# Editing a minibinder against a UPF0231 family protein

The target is a UPF0231 family protein from *Neptunomonas concharum*.

Target sequence: MGVEYEFTFDQYEQPLARFDMGSEAFSPWFTDECNTPLKAKQLLEVITQLEQKQRQAFTLIGTEYKLSINQQGAEVSALNLEDEFSDELPEGTNPYDAELQAGCGLEDFKEALTSWLAFLTNH

Starting binder: NKAIVLKIEDAADDARDLLADILENGGKEDASEVEAAYDKVFNIMFKLDEDDEEKLERQSIEIDAAIDEFNKAVKEFKEKRKQ

Co-folded model of the target and the binder:
Amino acid sequence: MGVEYEFTFDQYEQPLARFDMGSEAFSPWFTDECNTPLKAKQLLEVITQLEQKQRQAFTLIGTEYKLSINQQGAEVSALNLEDEFSDELPEGTNPYDAELQAGCGLEDFKEALTSWLAFLTNH
Amino acid sequence: NKAIVLKIEDAADDARDLLADILENGGKEDASEVEAAYDKVFNIMFKLDEDDEEKLERQSIEIDAAIDEFNKAVKEFKEKRKQ
Repeated sequence: MGVEYEFTFDQYEQPLARFDMGSEAFSPWFTDECNTPLKAKQLLEVITQLEQKQRQAFTLIGTEYKLSINQQGAEVSALNLEDEFSDELPEGTNPYDAELQAGCGLEDFKEALTSWLAFLTNH
Repeated sequence: NKAIVLKIEDAADDARDLLADILENGGKEDASEVEAAYDKVFNIMFKLDEDDEEKLERQSIEIDAAIDEFNKAVKEFKEKRKQ
């Protein structure tokens, strides 16, 4: 259940996160919302608290995405998707846009976030 | 408005350090109110946009209230622990 990603720069030399298929919603979340070293560092502290079982869960509401983290894993989902499409699902189907939600285990998320912090800090 | 950004970042950083200390050294006392108050501070900082002056002005007021709540929660937690 690992996530694969690459960190680089856009044409304006701004940090850009690219996550592979199945995890693509993390790309805009890292790039546009968790986009400073302080934000990443503070979230890593929350993850440490979850790992040590000092907390059960944590939710961040960003500008376009919600991040939900618990001791099992992390999930990012687009805020507007749930408002616009929640009533329309036939039984047994989901609107599946890889850019609208993504999830992974907590260890994988921590590794990605740690790498992102290092990239933001030392590139 | 760089001064407001620094104010909010400093507030979140100070609150993080205090929460971490409480969770490491708090014993068996329930820290859930301190956690919730910290989360409000963090969510304000997480939504910083250095280029949005109107939002920054609102956030400057919001962070003051969130820090007052956090400090109150910390004080109440420490008083419970002494009992």

Every structure and binding outcome here is predicted by computation rather than measured.

## Design 1

With histidine in place of the binder's Phe46, the prediction is a large loss for binding. On helix 2, phenylalanine nestles among the target's Trp29, Glu33, Cys34, Lys39, Leu60 and Gly62. Histidine yields no reliable complex, suggesting that its smaller, more polar ring suits this pocket poorly.

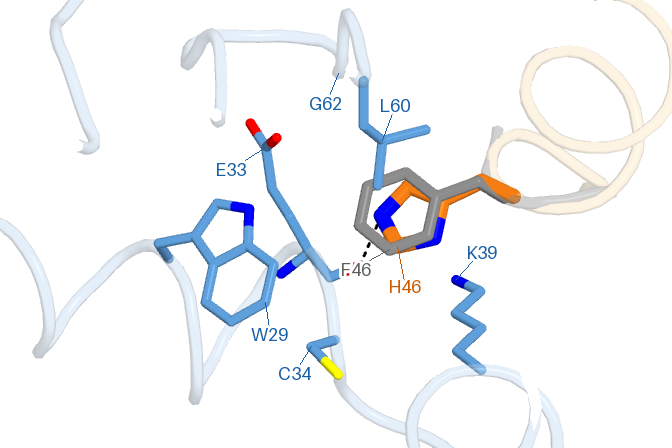
Histidine (orange) in place of Phe46 (gray), with target residues including Trp29, Cys34 and Leu60 (blue). Each close-up shows one of several predicted models, with close polar atoms joined by dashes; only those that persist from model to model count as bonds in the text.

## Design 2

A binder with phenylalanine in place of Leu19 and glutamine in place of Phe46 is predicted to fall far short of the working design, still the starting sequence. Leu19, on helix 1, only grazes target Gln49, so losing the ring at 46 is the likelier cause. No dependable pose emerges to check this.

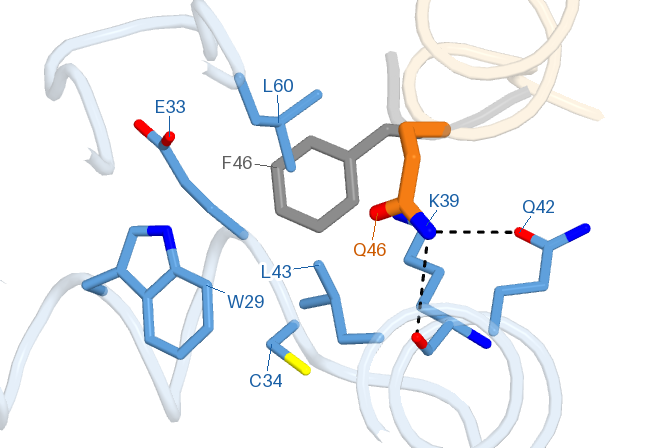
Glutamine in place of Phe46, with target Trp29, Lys39 and Leu60.

## Design 3

When the working design takes aspartate in place of Ala12 and lysine in place of Leu23, predicted binding is essentially unchanged. Position 12 still skims target Gln42. Lysine keeps target Gln54, loses Gln49 and approaches the like-charged Arg55. Also on helix 1, the binder's Glu9 and Arg16 lose their packing, apparently at little net cost. Neither edit is kept.

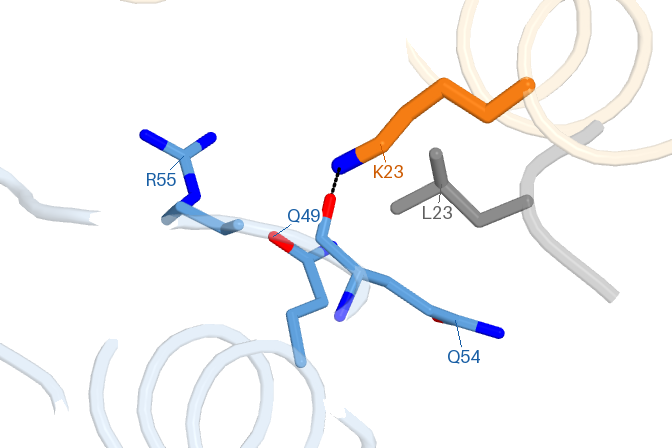
Lysine in place of Leu23, with target Gln49, Gln54 and Arg55.

## Design 4

Computationally, the binder carrying proline in place of Phe42 and tyrosine in place of Phe46 binds far less favorably than the working design. Phe42 normally rests against the target's Gln42, Leu43, Phe58 and Leu60, but this variant cannot be placed with confidence. Proline may distort helix 2, and tyrosine's hydroxyl may fit poorly; the effects cannot be separated.

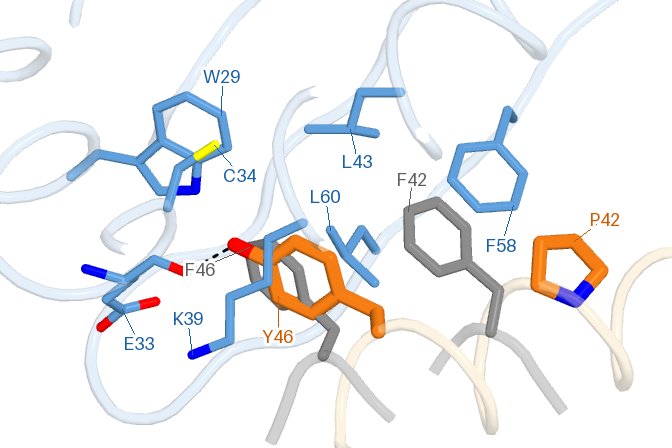
Proline in place of Phe42 and tyrosine in place of Phe46, with target Trp29, Phe58 and Leu60.

## Design 5

Phenylalanine in place of the binder's Lys47 reads as a loss for predicted binding. A hydrogen bond to the backbone of target Ile61 gives way to packing against Leu60, Ile61 and Gly62, and the binder shifts. Its Glu9 and Arg16 lose contacts, but Design 3 tolerates that, so the missing bond or the shift seems more responsible.

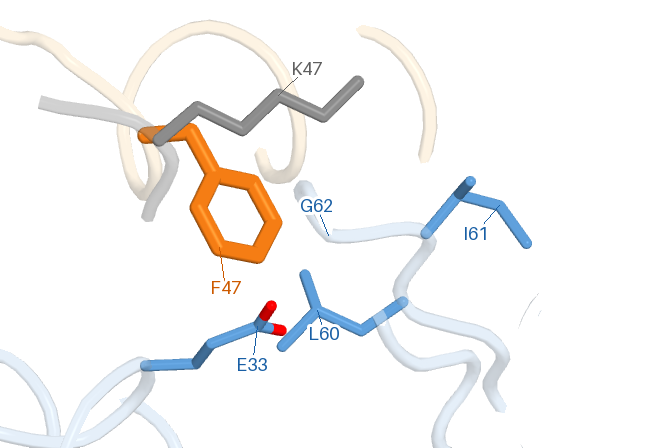
Phenylalanine in place of Lys47, with target Leu60, Ile61 and Gly62.

## Design 6

With asparagine in place of Phe42, the binder is predicted to underperform the working design by a wide margin. The ring's packing shrinks to glancing contacts with target Gln42, Val46 and Phe58, while binder Phe46 loses target Trp29 and Glu33 and gains Leu43. A short amide probably cannot cover this largely hydrophobic patch.

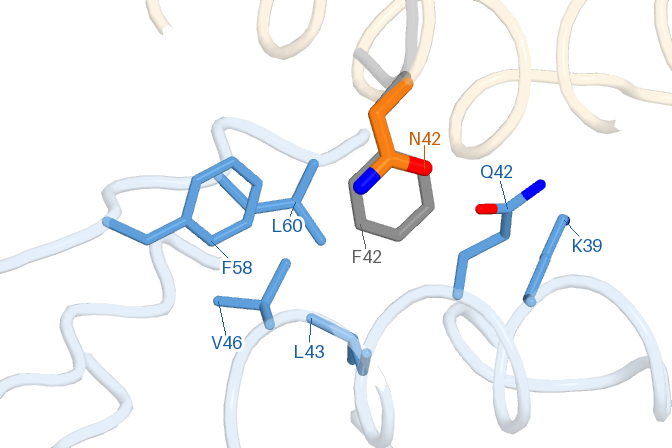
Asparagine in place of Phe42, with target Gln42, Leu43, Phe58 and Leu60.

## Design 7

When the binder receives phenylalanine in place of Arg16 and aspartate in place of Phe46, modelled binding is greatly weakened. Arg16 ordinarily lies against target Gln42 and Glu45. There is no trustworthy new pose, but aspartate would remove the aromatic packing and bring negative charge near target Glu33. Either edit could contribute.

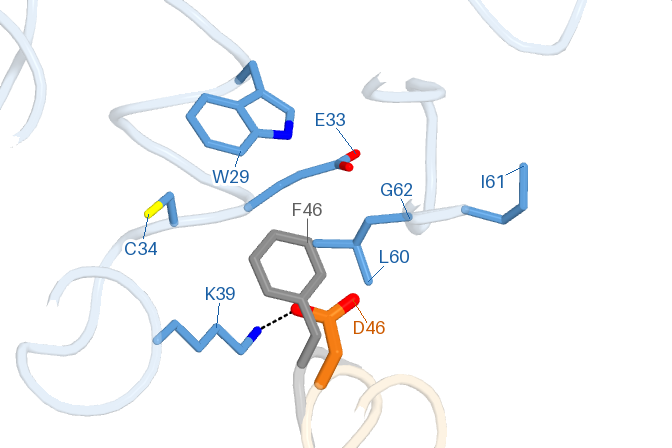
Aspartate in place of Phe46, with target Trp29, Glu33 and Lys39.

## Design 8

In the model, a binder with phenylalanine in place of Leu23 and glutamate in place of Lys47 compares unfavorably with the working design. Position 23 trades target Gln49 for Arg55, while glutamate loses the bond to target Ile61 and merely brushes Lys39. The binder shifts, and new hydrogen bonds to the target backbone at Gln56 and Thr59 apparently fail to compensate.

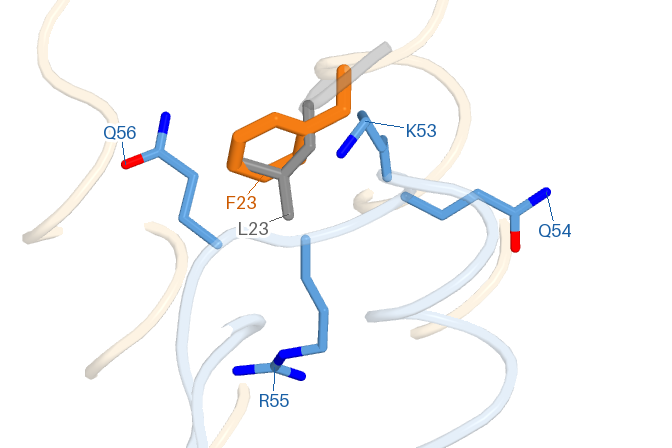
Phenylalanine in place of Leu23, the old binder overlaid on the new pose, with target Gln54 and Arg55.

## Design 9

Glutamine in place of Asn43 with tryptophan in place of Phe46 amounts to a predicted gain for binding. Glutamine preserves the contacts with target Leu60 and the Ile61 backbone. Tryptophan retains most of the pocket packing and adds a hydrogen bond to target Glu33. Its large ring with an NH donor plausibly explains the gain, though neither edit is tested alone. Both enter the working design.

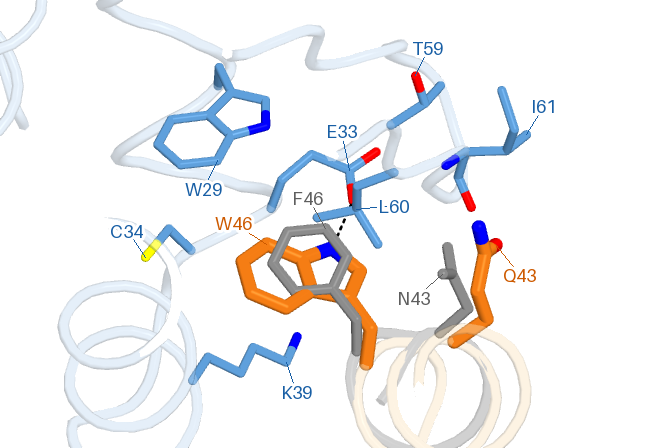
Glutamine in place of Asn43 and tryptophan in place of Phe46, with target Glu33, Leu60 and Ile61.

## Design 10

A binder with isoleucine in place of Glu24 and leucine in place of Trp46 trails the working design badly in predicted binding. Glu24 hardly reaches target Gln54, so suspicion falls on leucine, which is hydrophobic but lacks tryptophan's broad face and donor. No credible complex is available to confirm this.

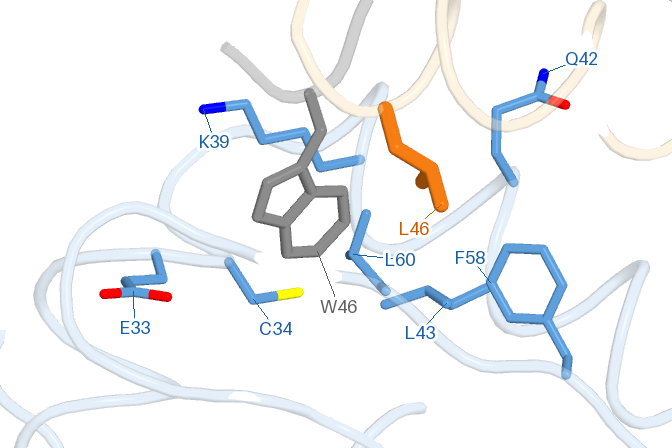
Leucine in place of Trp46, with target Glu33, Lys39 and Leu60.

## Design 11

When the working design takes tryptophan in place of Asp39 and valine in place of Phe42, predicted binding weakens. Tryptophan gives up a salt bridge to target Arg55 and leans on Gln42, Val46 and Phe58, while valine reaches only target Gln42. The pose shifts, and the new ring may only partly replace the lost one.

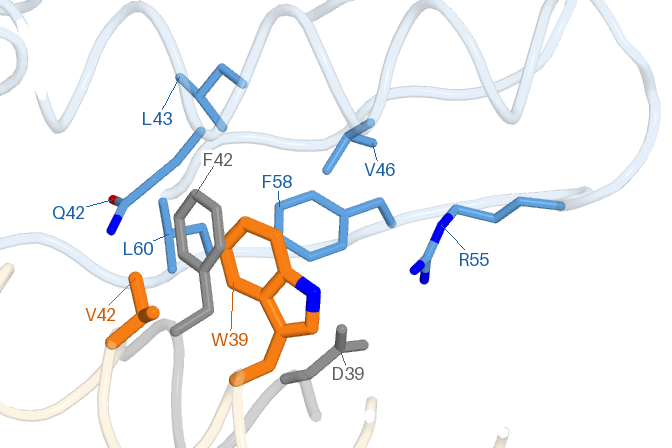
Tryptophan in place of Asp39 and valine in place of Phe42, with target Gln42, Arg55 and Phe58.

## Design 12

Computationally, the binder carrying tyrosine in place of Phe42 binds less well than the working design. The ring keeps target Gln42, Phe58 and Leu60 and gains a hydrogen bond to the Lys39 backbone, but loses Leu43. Binder Met45 also leaves target Gln42. Accommodating the hydroxyl seems to cost more than its bond returns.

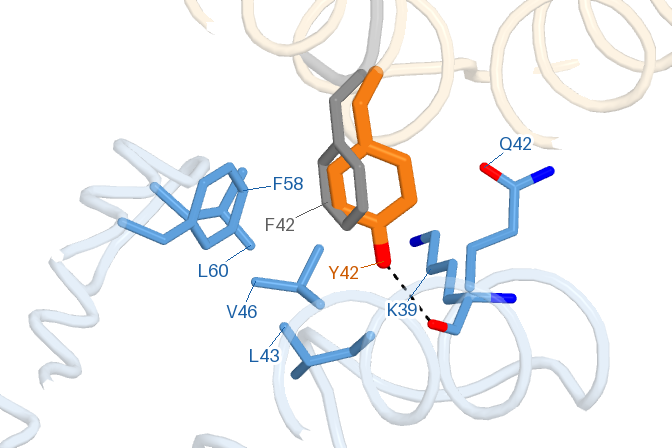
Tyrosine in place of Phe42, with target Lys39, Leu43 and Phe58.

## Design 13

Isoleucine in place of the binder's Asp39 comes out as a large predicted loss. The salt bridge to target Arg55 disappears, leaving faint contact with it and Phe58, and binder Glu35 also lets go of that arginine. This single edit suggests that the charge pairing matters.

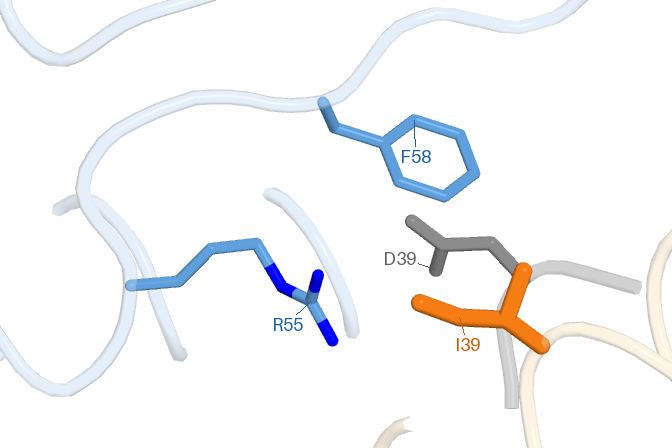
Isoleucine in place of Asp39, with target Arg55 and Phe58.

## Design 14

With valine in place of Asp17 and leucine in place of Arg81, the binder is predicted to outperform the working design. These positions, on helices 1 and 3, make no lasting target contact before or after. Elsewhere, binder Arg16 and Glu35 gain salt bridges to target Glu45 and Arg55 respectively, while binder Asp13 loses a hydrogen bond to target Gln42. The benefit appears indirect, and both edits carry forward.

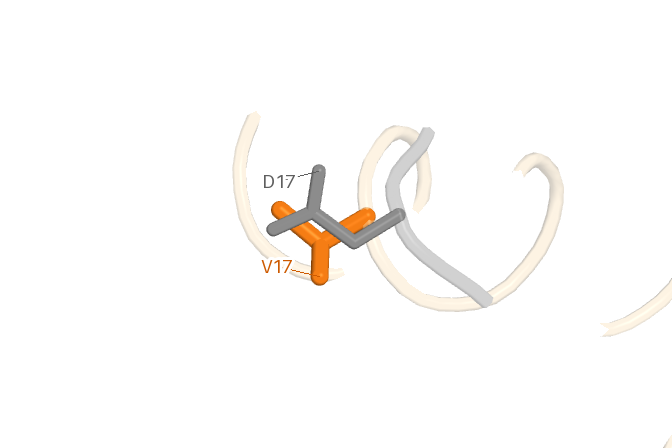
Valine in place of Asp17, with no target residue near enough to show.

## Design 15

When the binder takes glutamine in place of Ala20 and valine in place of Ile67, computed binding weakens. Glutamine hydrogen-bonds to target Gln49 and Gln54 where alanine makes scant contact, and position 67, on helix 3, stays off the interface. Losing the bridge from binder Arg16 to target Glu45 may outweigh the new bonds.

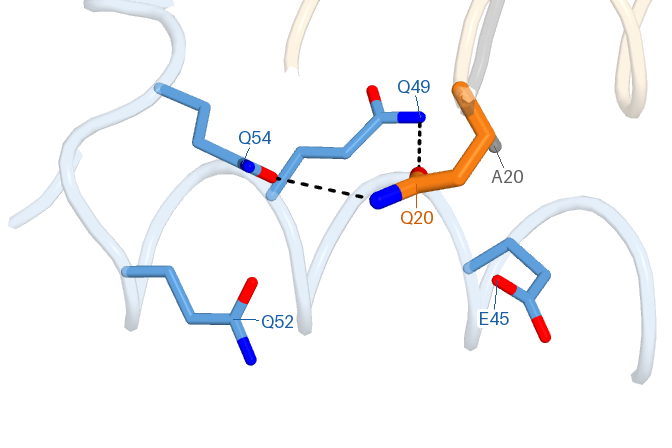
Glutamine in place of Ala20, with target Glu45, Gln49 and Gln54.

## Design 16

In the model, the binder carrying proline in place of Gly26 compares favorably with the working design, and the edit is kept. Neither residue steadily touches the target. Binder Trp46 gains target Leu43, while some packing on target Leu38 and Arg55 is lost. The contacts offer no clear explanation, though proline may stiffen this binder loop.

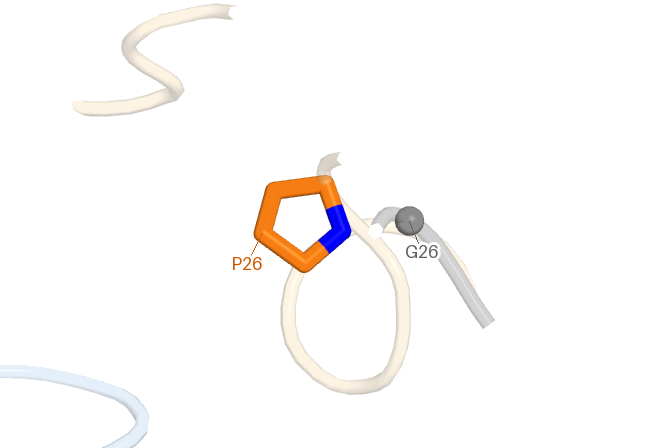
Proline in place of Gly26, with no target residue near enough to show.

## Design 17

Glutamine in place of Glu9 with methionine in place of Leu23 registers as a large loss for predicted binding. Glutamine settles against target Leu38, while methionine keeps target Gln54 but loses Gln49. Binder Trp46 loses target Leu43, and binder Phe42 gains target Val46. These modest changes do not explain so large a drop.

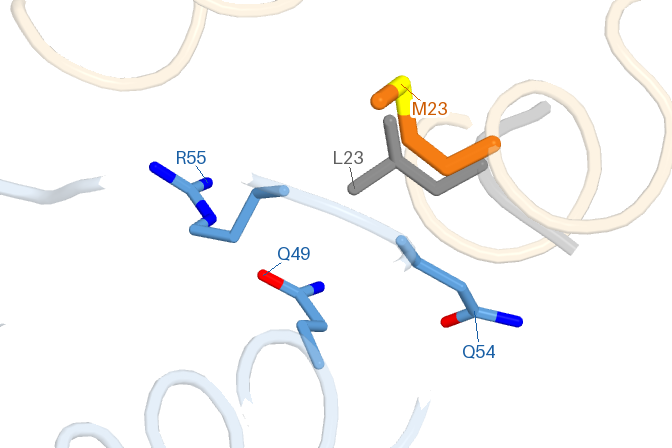
Methionine in place of Leu23, with target Gln49, Gln54 and Arg55.

## Design 18

A binder with valine in place of Lys40 and asparagine in place of Lys47 is predicted to roughly match the working design. Position 40 remains out of steady contact. Asparagine exchanges packing on target Gly62 for a bond to the Ile61 backbone, perhaps offset as binder Gln43 and Trp46 lose bonds to target Thr59 and Glu33. Neither edit is kept.

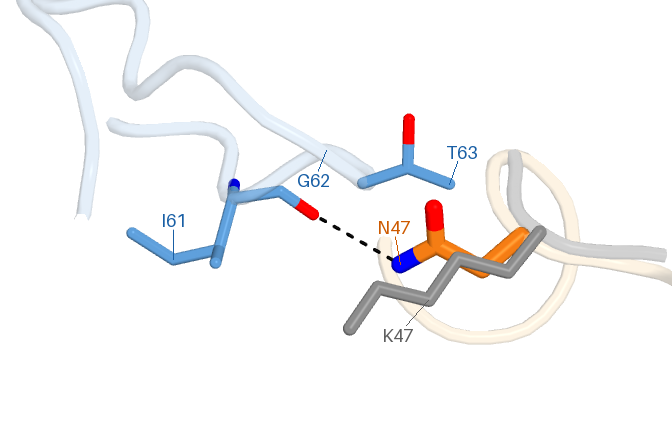
Asparagine in place of Lys47, with target Ile61, Gly62 and Thr63.

## What this target wants

The best binder is Design 16, predicted to bind far better than the start. It carries Val17, Pro26, Gln43, Trp46 and Leu81.

Final sequence: NKAIVLKIEDAADDARVLLADILENPGKEDASEVEAAYDKVFQIMWKLDEDDEEKLERQSIEIDAAIDEFNKAVKEFKEKLKQ

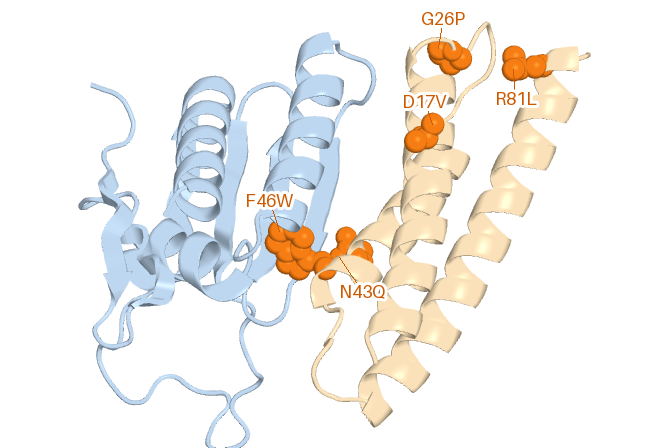
The final complex, with the target pale blue, the binder pale orange and side chains changed from the start as orange spheres.

The predictions favor two aromatic anchors on binder helix 2: phenylalanine at 42, against target Leu43, Phe58 and Leu60, and a large ring at 46, where tryptophan can also bond to target Glu33. Beside them, polar side chains at binder positions 43 and 47 suit the target backbone around Ile61.

They also favor complementary charges, with binder Asp39 and Glu35 facing target Arg55 and binder Arg16 facing target Glu45. Binder Leu23 is worth retaining against target Gln49 and Gln54, as are Pro26 and the Val17 and Leu81 pair away from the interface.

The models argue against shrinking either anchor, adding a hydroxyl at 42, making 39 hydrophobic or placing phenylalanine at 47. Extra hydrogen bonds appear to offer little when they come at the expense of existing packing or salt bridges.